Q: What chemical problem does this site pose?

A: The target, a (2Fe-2S)-binding protein from Spirochaetota, offers mostly loops, where valines and prolines lie among charged side chains and exposed backbone. A binder must cover the nonpolar patches without stranding the polar groups. All structures and binding effects here are predictions, with nothing measured.

Q: The target sequence is: MPGITLTYVDGRRVEFEASPVVSVLVAAQRAGVALRHDCGGKAACGTCRVRVESGVTSPKTDRERHRLEAVGAGADERLACQARAGSDLRLAASLALGGPAVPGEPEGGRA

The starting minibinder is: MSPEEFLFDLLEFFEDLLMYLEEGEEGVKEFAIRFLNAAMKELKELFSKKDSEDVEELMEEMLELIDLIRRGDKREAIKAIRRIIRKLRRIIRR

Structure prediction before any mutation:
């Protein structure tokens, strides 16, 4: 099963396993690993952006490609809600947890 | 992970795979084969203690799908994915 190493903007690192049959975001959620996803994983916001430092991921769909383009994402970025792990991955979160676009965190809404 | 939760995940995976095959062709074959093999391994592990004819049939259909994808037979691969989706929905409803 692919292993994910996720580095946050503040330098903290977490590790979790991701089945290839689910998105990286779903895998993080099931492992109790925080990853920003303001739109709920619908490829609508871009807050789940991660930079792929190493590893193989699923292809992009047109929906993901359009969203990444709209938010000005770099060439090595994916939406964690759309990407599946095809190998061990090293990822860096592109946005800090609890960003300024959504005042207050919905802590009770997780899980 | 529960076997039931995995079957729902697998259903969503095949729905996405259908979309990948219809939208983009570059790299989709290698991705599909890699992920199908990983999915079959996990399916076998989760159902290893259960003698299930449905799971064995599903595994056989997934192997056939891999062969169709390797041969580049996109039309037949799409048909096979649709059969797999129908079988998964039936298994989940039981």

What does E23Q, in the binder's first helix, do?

A: Predicted binding is unchanged, so it is not kept. E23 hydrogen-bonds to the backbone of target D62, despite their like charges. Glutamine makes no lasting contact, so relief from repulsion may offset the lost bond.

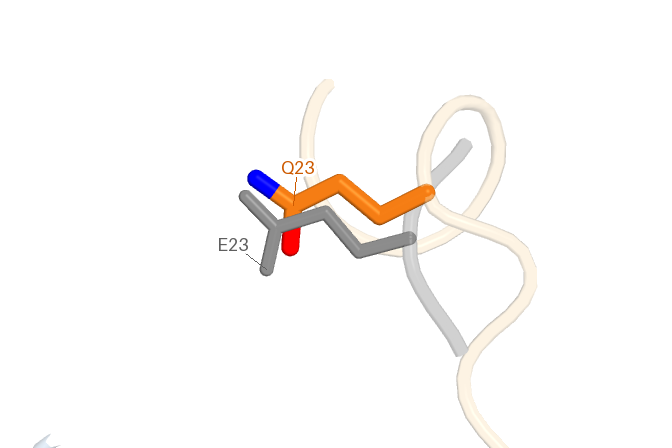
E23Q, with the old binder overlaid on the new pose: old side chain gray, new orange, and target residues (none close enough here) blue. Only one of the repeated predictions is pictured each time, with dashes for its possible hydrogen bonds; some don't hold up in repeat predictions, and the text doesn't count them.

Q: And F13M, in the same helix?

A: The modelled interaction stays about as strong. Phenylalanine rests against target V21 and R84, methionine against V21 alone, suggesting the ring is dispensable.

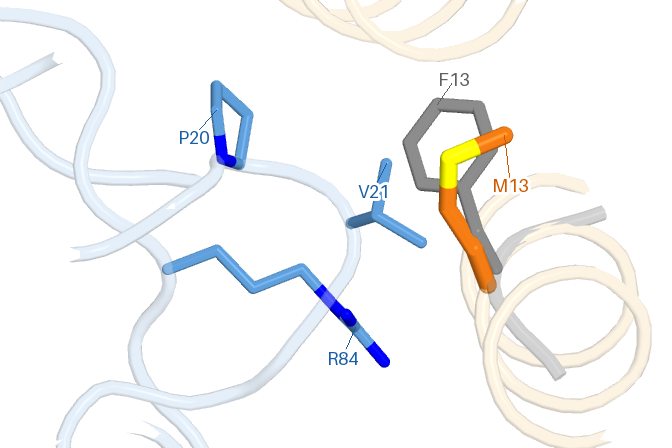
F13M beside target P20, V21 and R84.

Q: What about E42D, in the second helix?

A: No change in affinity is expected. The shorter acid still hydrogen-bonds to target S19, so either length seems to serve.

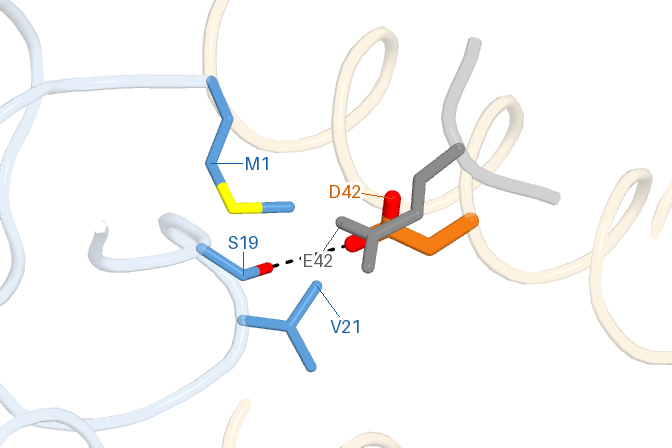
E42D with target M1, S19 and V21.

Q: How does F31H, also in the second helix, fare?

A: It is predicted to bind worse. Phenylalanine covers target S58 and P59, while the smaller, more polar histidine keeps only P59. Binder Y20 also loses its hydrogen bond to target R84.

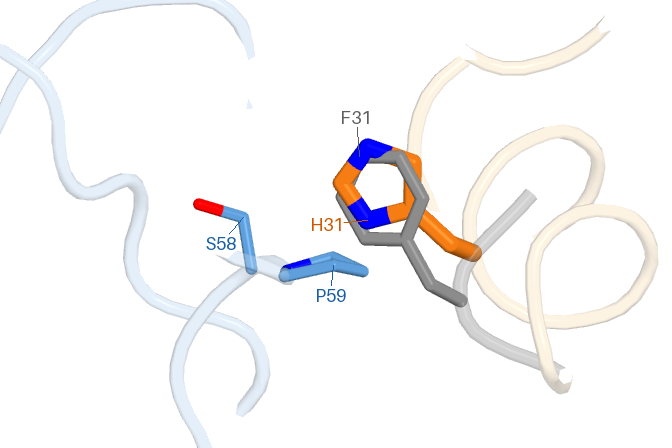
F31H near target S58 and P59.

Q: And F35K, one turn along?

A: Predicted binding holds level. Phenylalanine lies against target P20, R84, A85 and G86. Lysine keeps P20 and hydrogen-bonds to the P20 and A85 backbone, apparently an even trade.

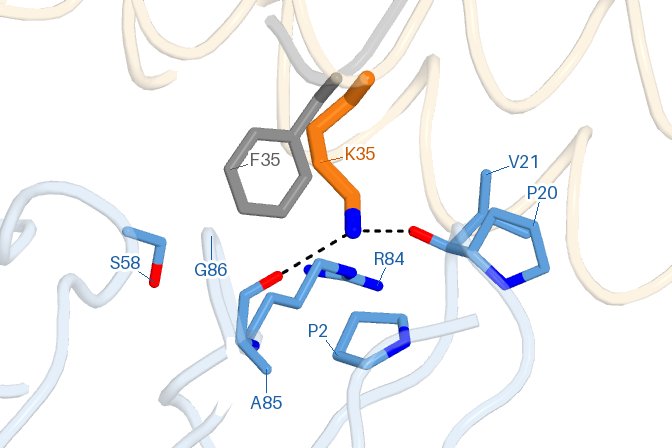
F35K among target residues including P20, R84, A85 and G86.

Q: What happens with M19T, in the first helix?

A: Predicted binding is improved, making this the best design so far. Methionine only grazes target T61, whereas threonine sits against it, and binder E23 settles onto T61 and D62. The compact side chain may allow a closer fit.

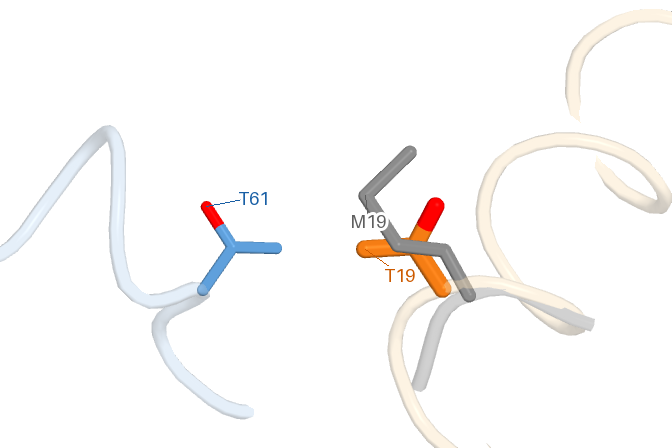
M19T next to target T61.

Q: With T19 in place, what does D9E do in that helix?

A: The modelled interaction gets weaker. Both acids touch target V22 and form a salt bridge with R30, so their own contacts don't explain it. Farther along, binder E23 loses its hold on target T61 and D62's backbone; perhaps the extra length nudges the helix.

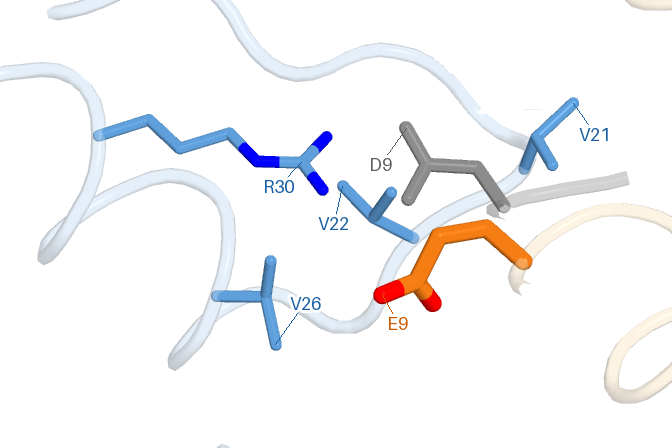
D9E with target V21, V22, V26 and R30.

Q: What about Y20N, next to T19?

A: It is expected to be a much weaker binder. Tyrosine spans target S58, P59 and T61 and hydrogen-bonds to R84. Asparagine reaches only P59, and the pose shifts, breaking the salt bridge from binder E5 to target R30.

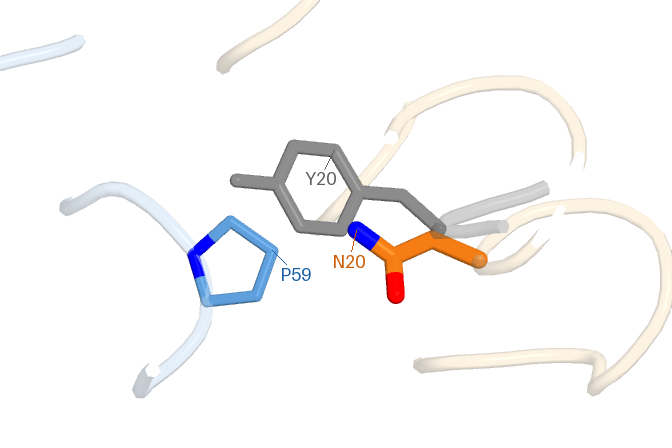
Y20N near target P59, with the old binder overlaid on the new pose.

Q: And Y20E?

A: Predicted binding is greatly reduced. Glutamate gains a salt bridge to target R65 but keeps only P59 among tyrosine's partners. A charge pair seems a poor substitute for the ring's broad surface.

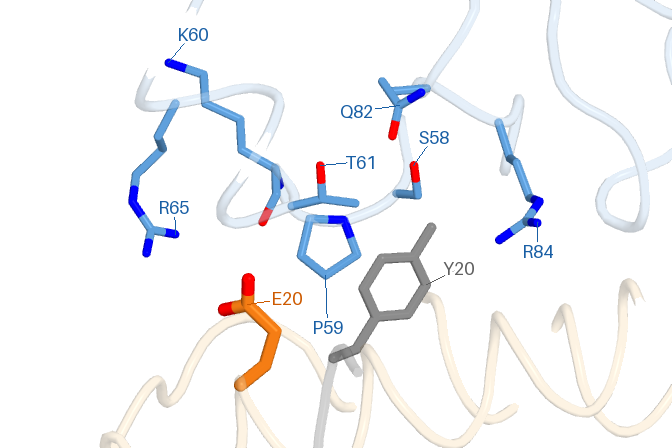
Y20E among target residues including P59, T61, R65 and R84.

Q: How about Y20F?

A: This is predicted to bind worse, though the drop is smaller than with asparagine or glutamate. The ring retains target P59 and T61 but loses S58 and the R84 hydrogen bond. Both ring and hydroxyl appear to contribute in this design.

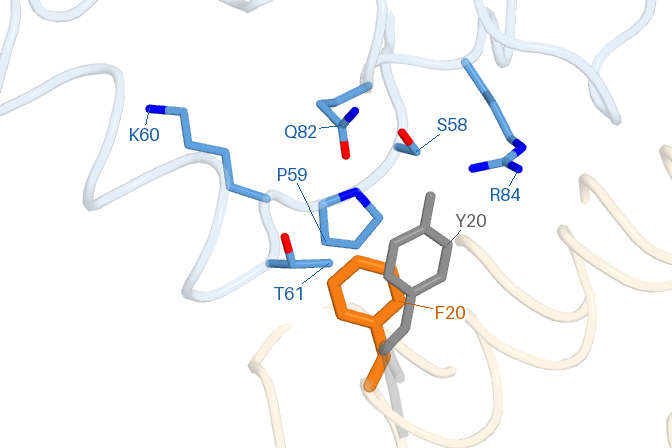
Y20F among target residues including S58, P59, T61 and R84.

Q: What does the replacement F35L do?

A: It is expected to enhance affinity, and it joins T19 in the best design so far. Leucine keeps only target P20, but binder F31 now reaches target V56 and G86, and binder Y20 leans on target R84. Removing the ring may let other residues seat better.

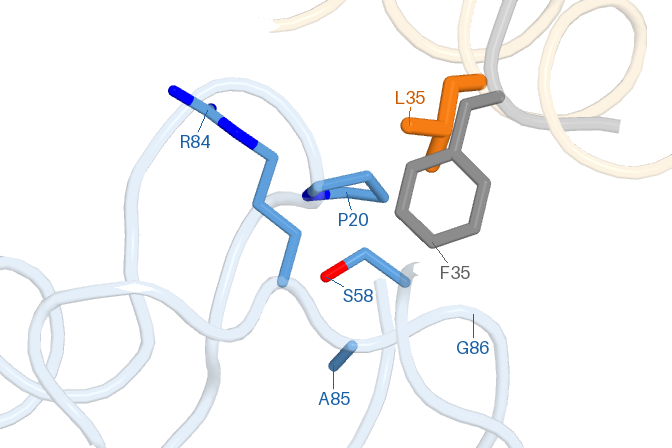
F35L with target P20, S58, R84, A85 and G86.

Q: On that background, how does F31Y fare?

A: The modelled interaction gets weaker. Tyrosine adds hydrogen bonds to the backbone of target S58 and R84 but gives up contact with V56 and G86. Together with histidine, this suggests that the spot prefers a nonpolar ring.

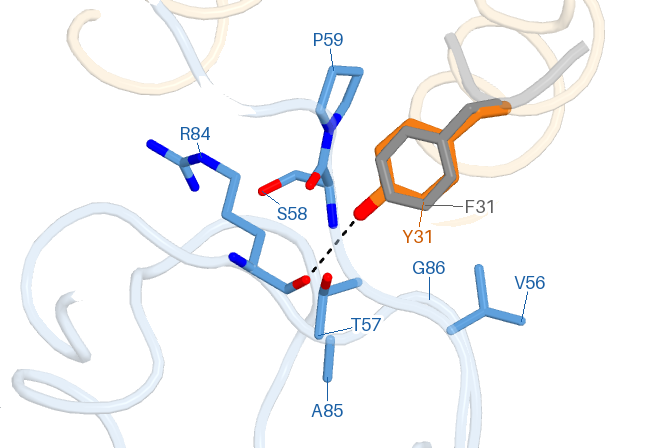
F31Y beside target V56 through P59 and R84 through G86.

Q: And E23F?

A: It is predicted to bind far worse. Glutamate now lies against target T61 and D62 and bonds to D62's backbone. Phenylalanine cannot make that bond and merely brushes D62, while binder Y20 loses contact with target T61 and R84.

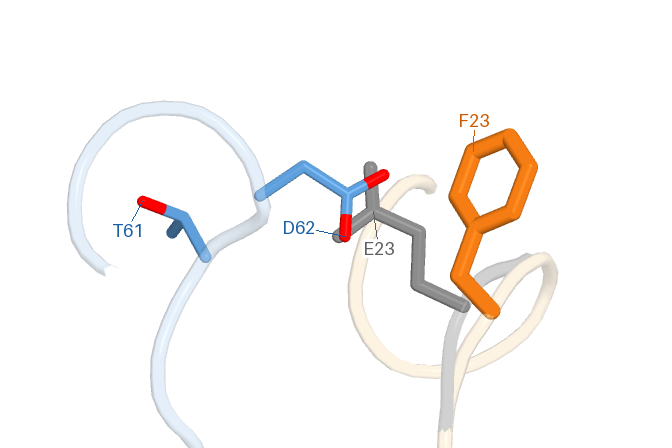
E23F near target T61 and D62.

Q: What comes of E42M?

A: This replacement is expected to reduce affinity. Methionine touches target S19, P20 and V21 but forfeits the hydrogen bond to S19. Since aspartate keeps that bond and is tolerated, the polar link probably matters more than added coverage.

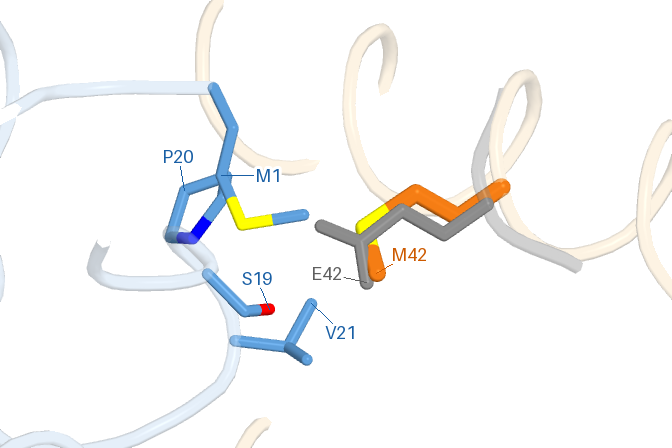
E42M with target M1, S19, P20 and V21.

Q: What about E23A?

A: Predicted binding falls sharply. Alanine makes no persistent contact, and binder T19 and Y20 both leave target T61. Glutamine's tolerance in the starting design suggests that a long polar side chain matters more than charge, though it is untested alongside T19 and L35.

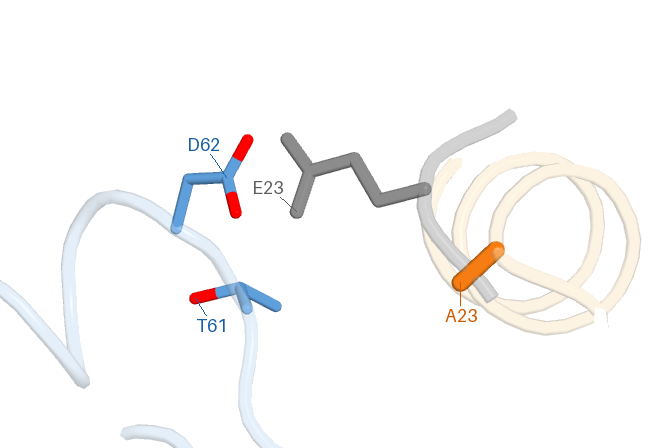
E23A near target T61 and D62.

Q: And E12K, in the first helix?

A: Predicted binding is essentially unchanged, so E12 stays. Either side chain only skims target R84, which may be why reversing the charge matters little.

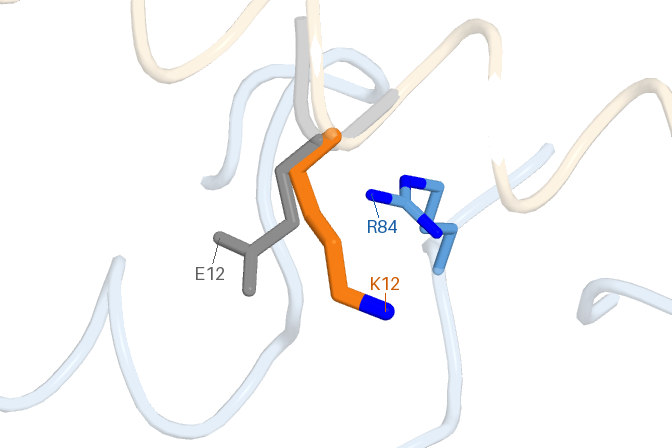
E12K beside target R84.

Q: How does F13A fare?

A: It is expected to be a stronger binder and becomes the best design so far. Alanine keeps target V21 and releases R84. Binder F31 then meets target R84, and E25, in the binder's loop, gains target P59 and a salt bridge to R65. Less bulk may permit this rearrangement, which is favored even though binder Y20 loses its hydrogen bond to R84.

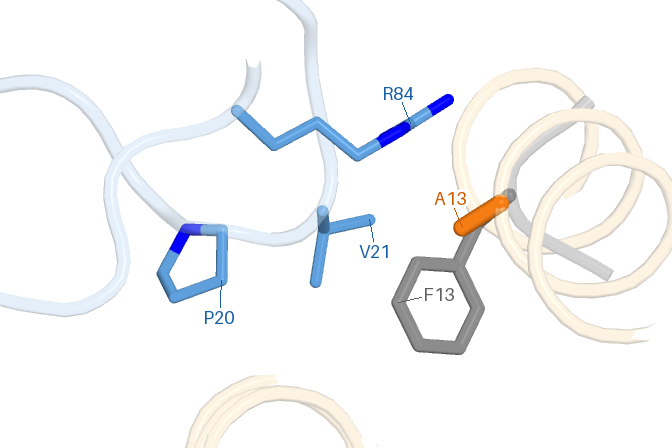
F13A with target P20, V21 and R84.

Q: With A13 carried forward, what does L10K do in the same helix?

A: The modelled interaction gets weaker. Leucine hardly reaches target V21, while lysine presses against it, and binder E25 loses target P59. Placing a charge beside a nonpolar valine may be costly, though the contacts leave the cause uncertain.

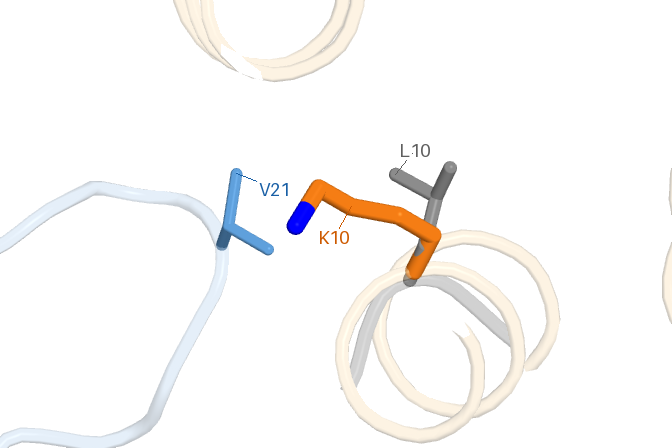
L10K next to target V21.

Q: Which design is best overall?

A: The one combining M19T, F35L and F13A, which is predicted to bind far better than the start, with a confidently modelled interface.

Its sequence is: MSPEEFLFDLLEAFEDLLTYLEEGEEGVKEFAIRLLNAAMKELKELFSKKDSEDVEELMEEMLELIDLIRRGDKREAIKAIRRIIRKLRRIIRR

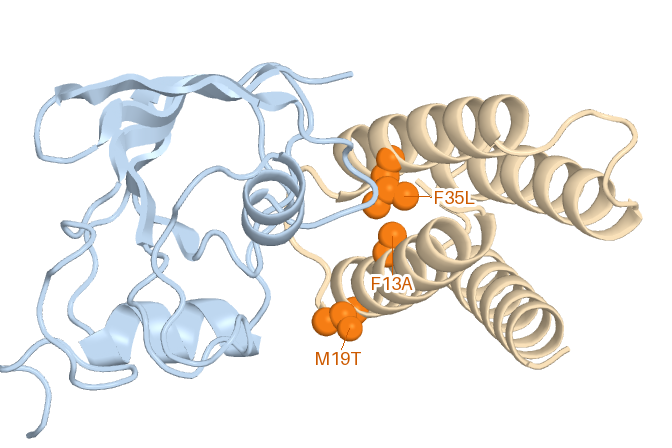
The final complex, with the target pale blue, the binder pale orange and the side chains that differ from the start as orange spheres.

Q: What does this target want from a binder?

A: The predictions favor two aromatic rings around target S58 and P59: tyrosine at binder position 20 and phenylalanine at 31. Nearby, they favor compact threonine at 19 against target T61, and a long polar residue at 23, with glutamate reaching target D62's backbone.

Over target V21 and P20, they favor alanine at binder 13 and leucine at 35 over phenylalanines. Binder 9 does better as aspartate than glutamate opposite target R30, and 42 suits an acid that bonds to target S19. Binder E5 and D16 also form salt bridges, to target R30 and R84 respectively, but no trial varies them.

The predictions argue against removing the ring at 20, more polar rings at 31, alanine or phenylalanine at 23, methionine at 42 and lysine at 10. Extra contacts from one side chain are no guarantee of better predicted binding; all three retained replacements are smaller and seem to help other residues fit.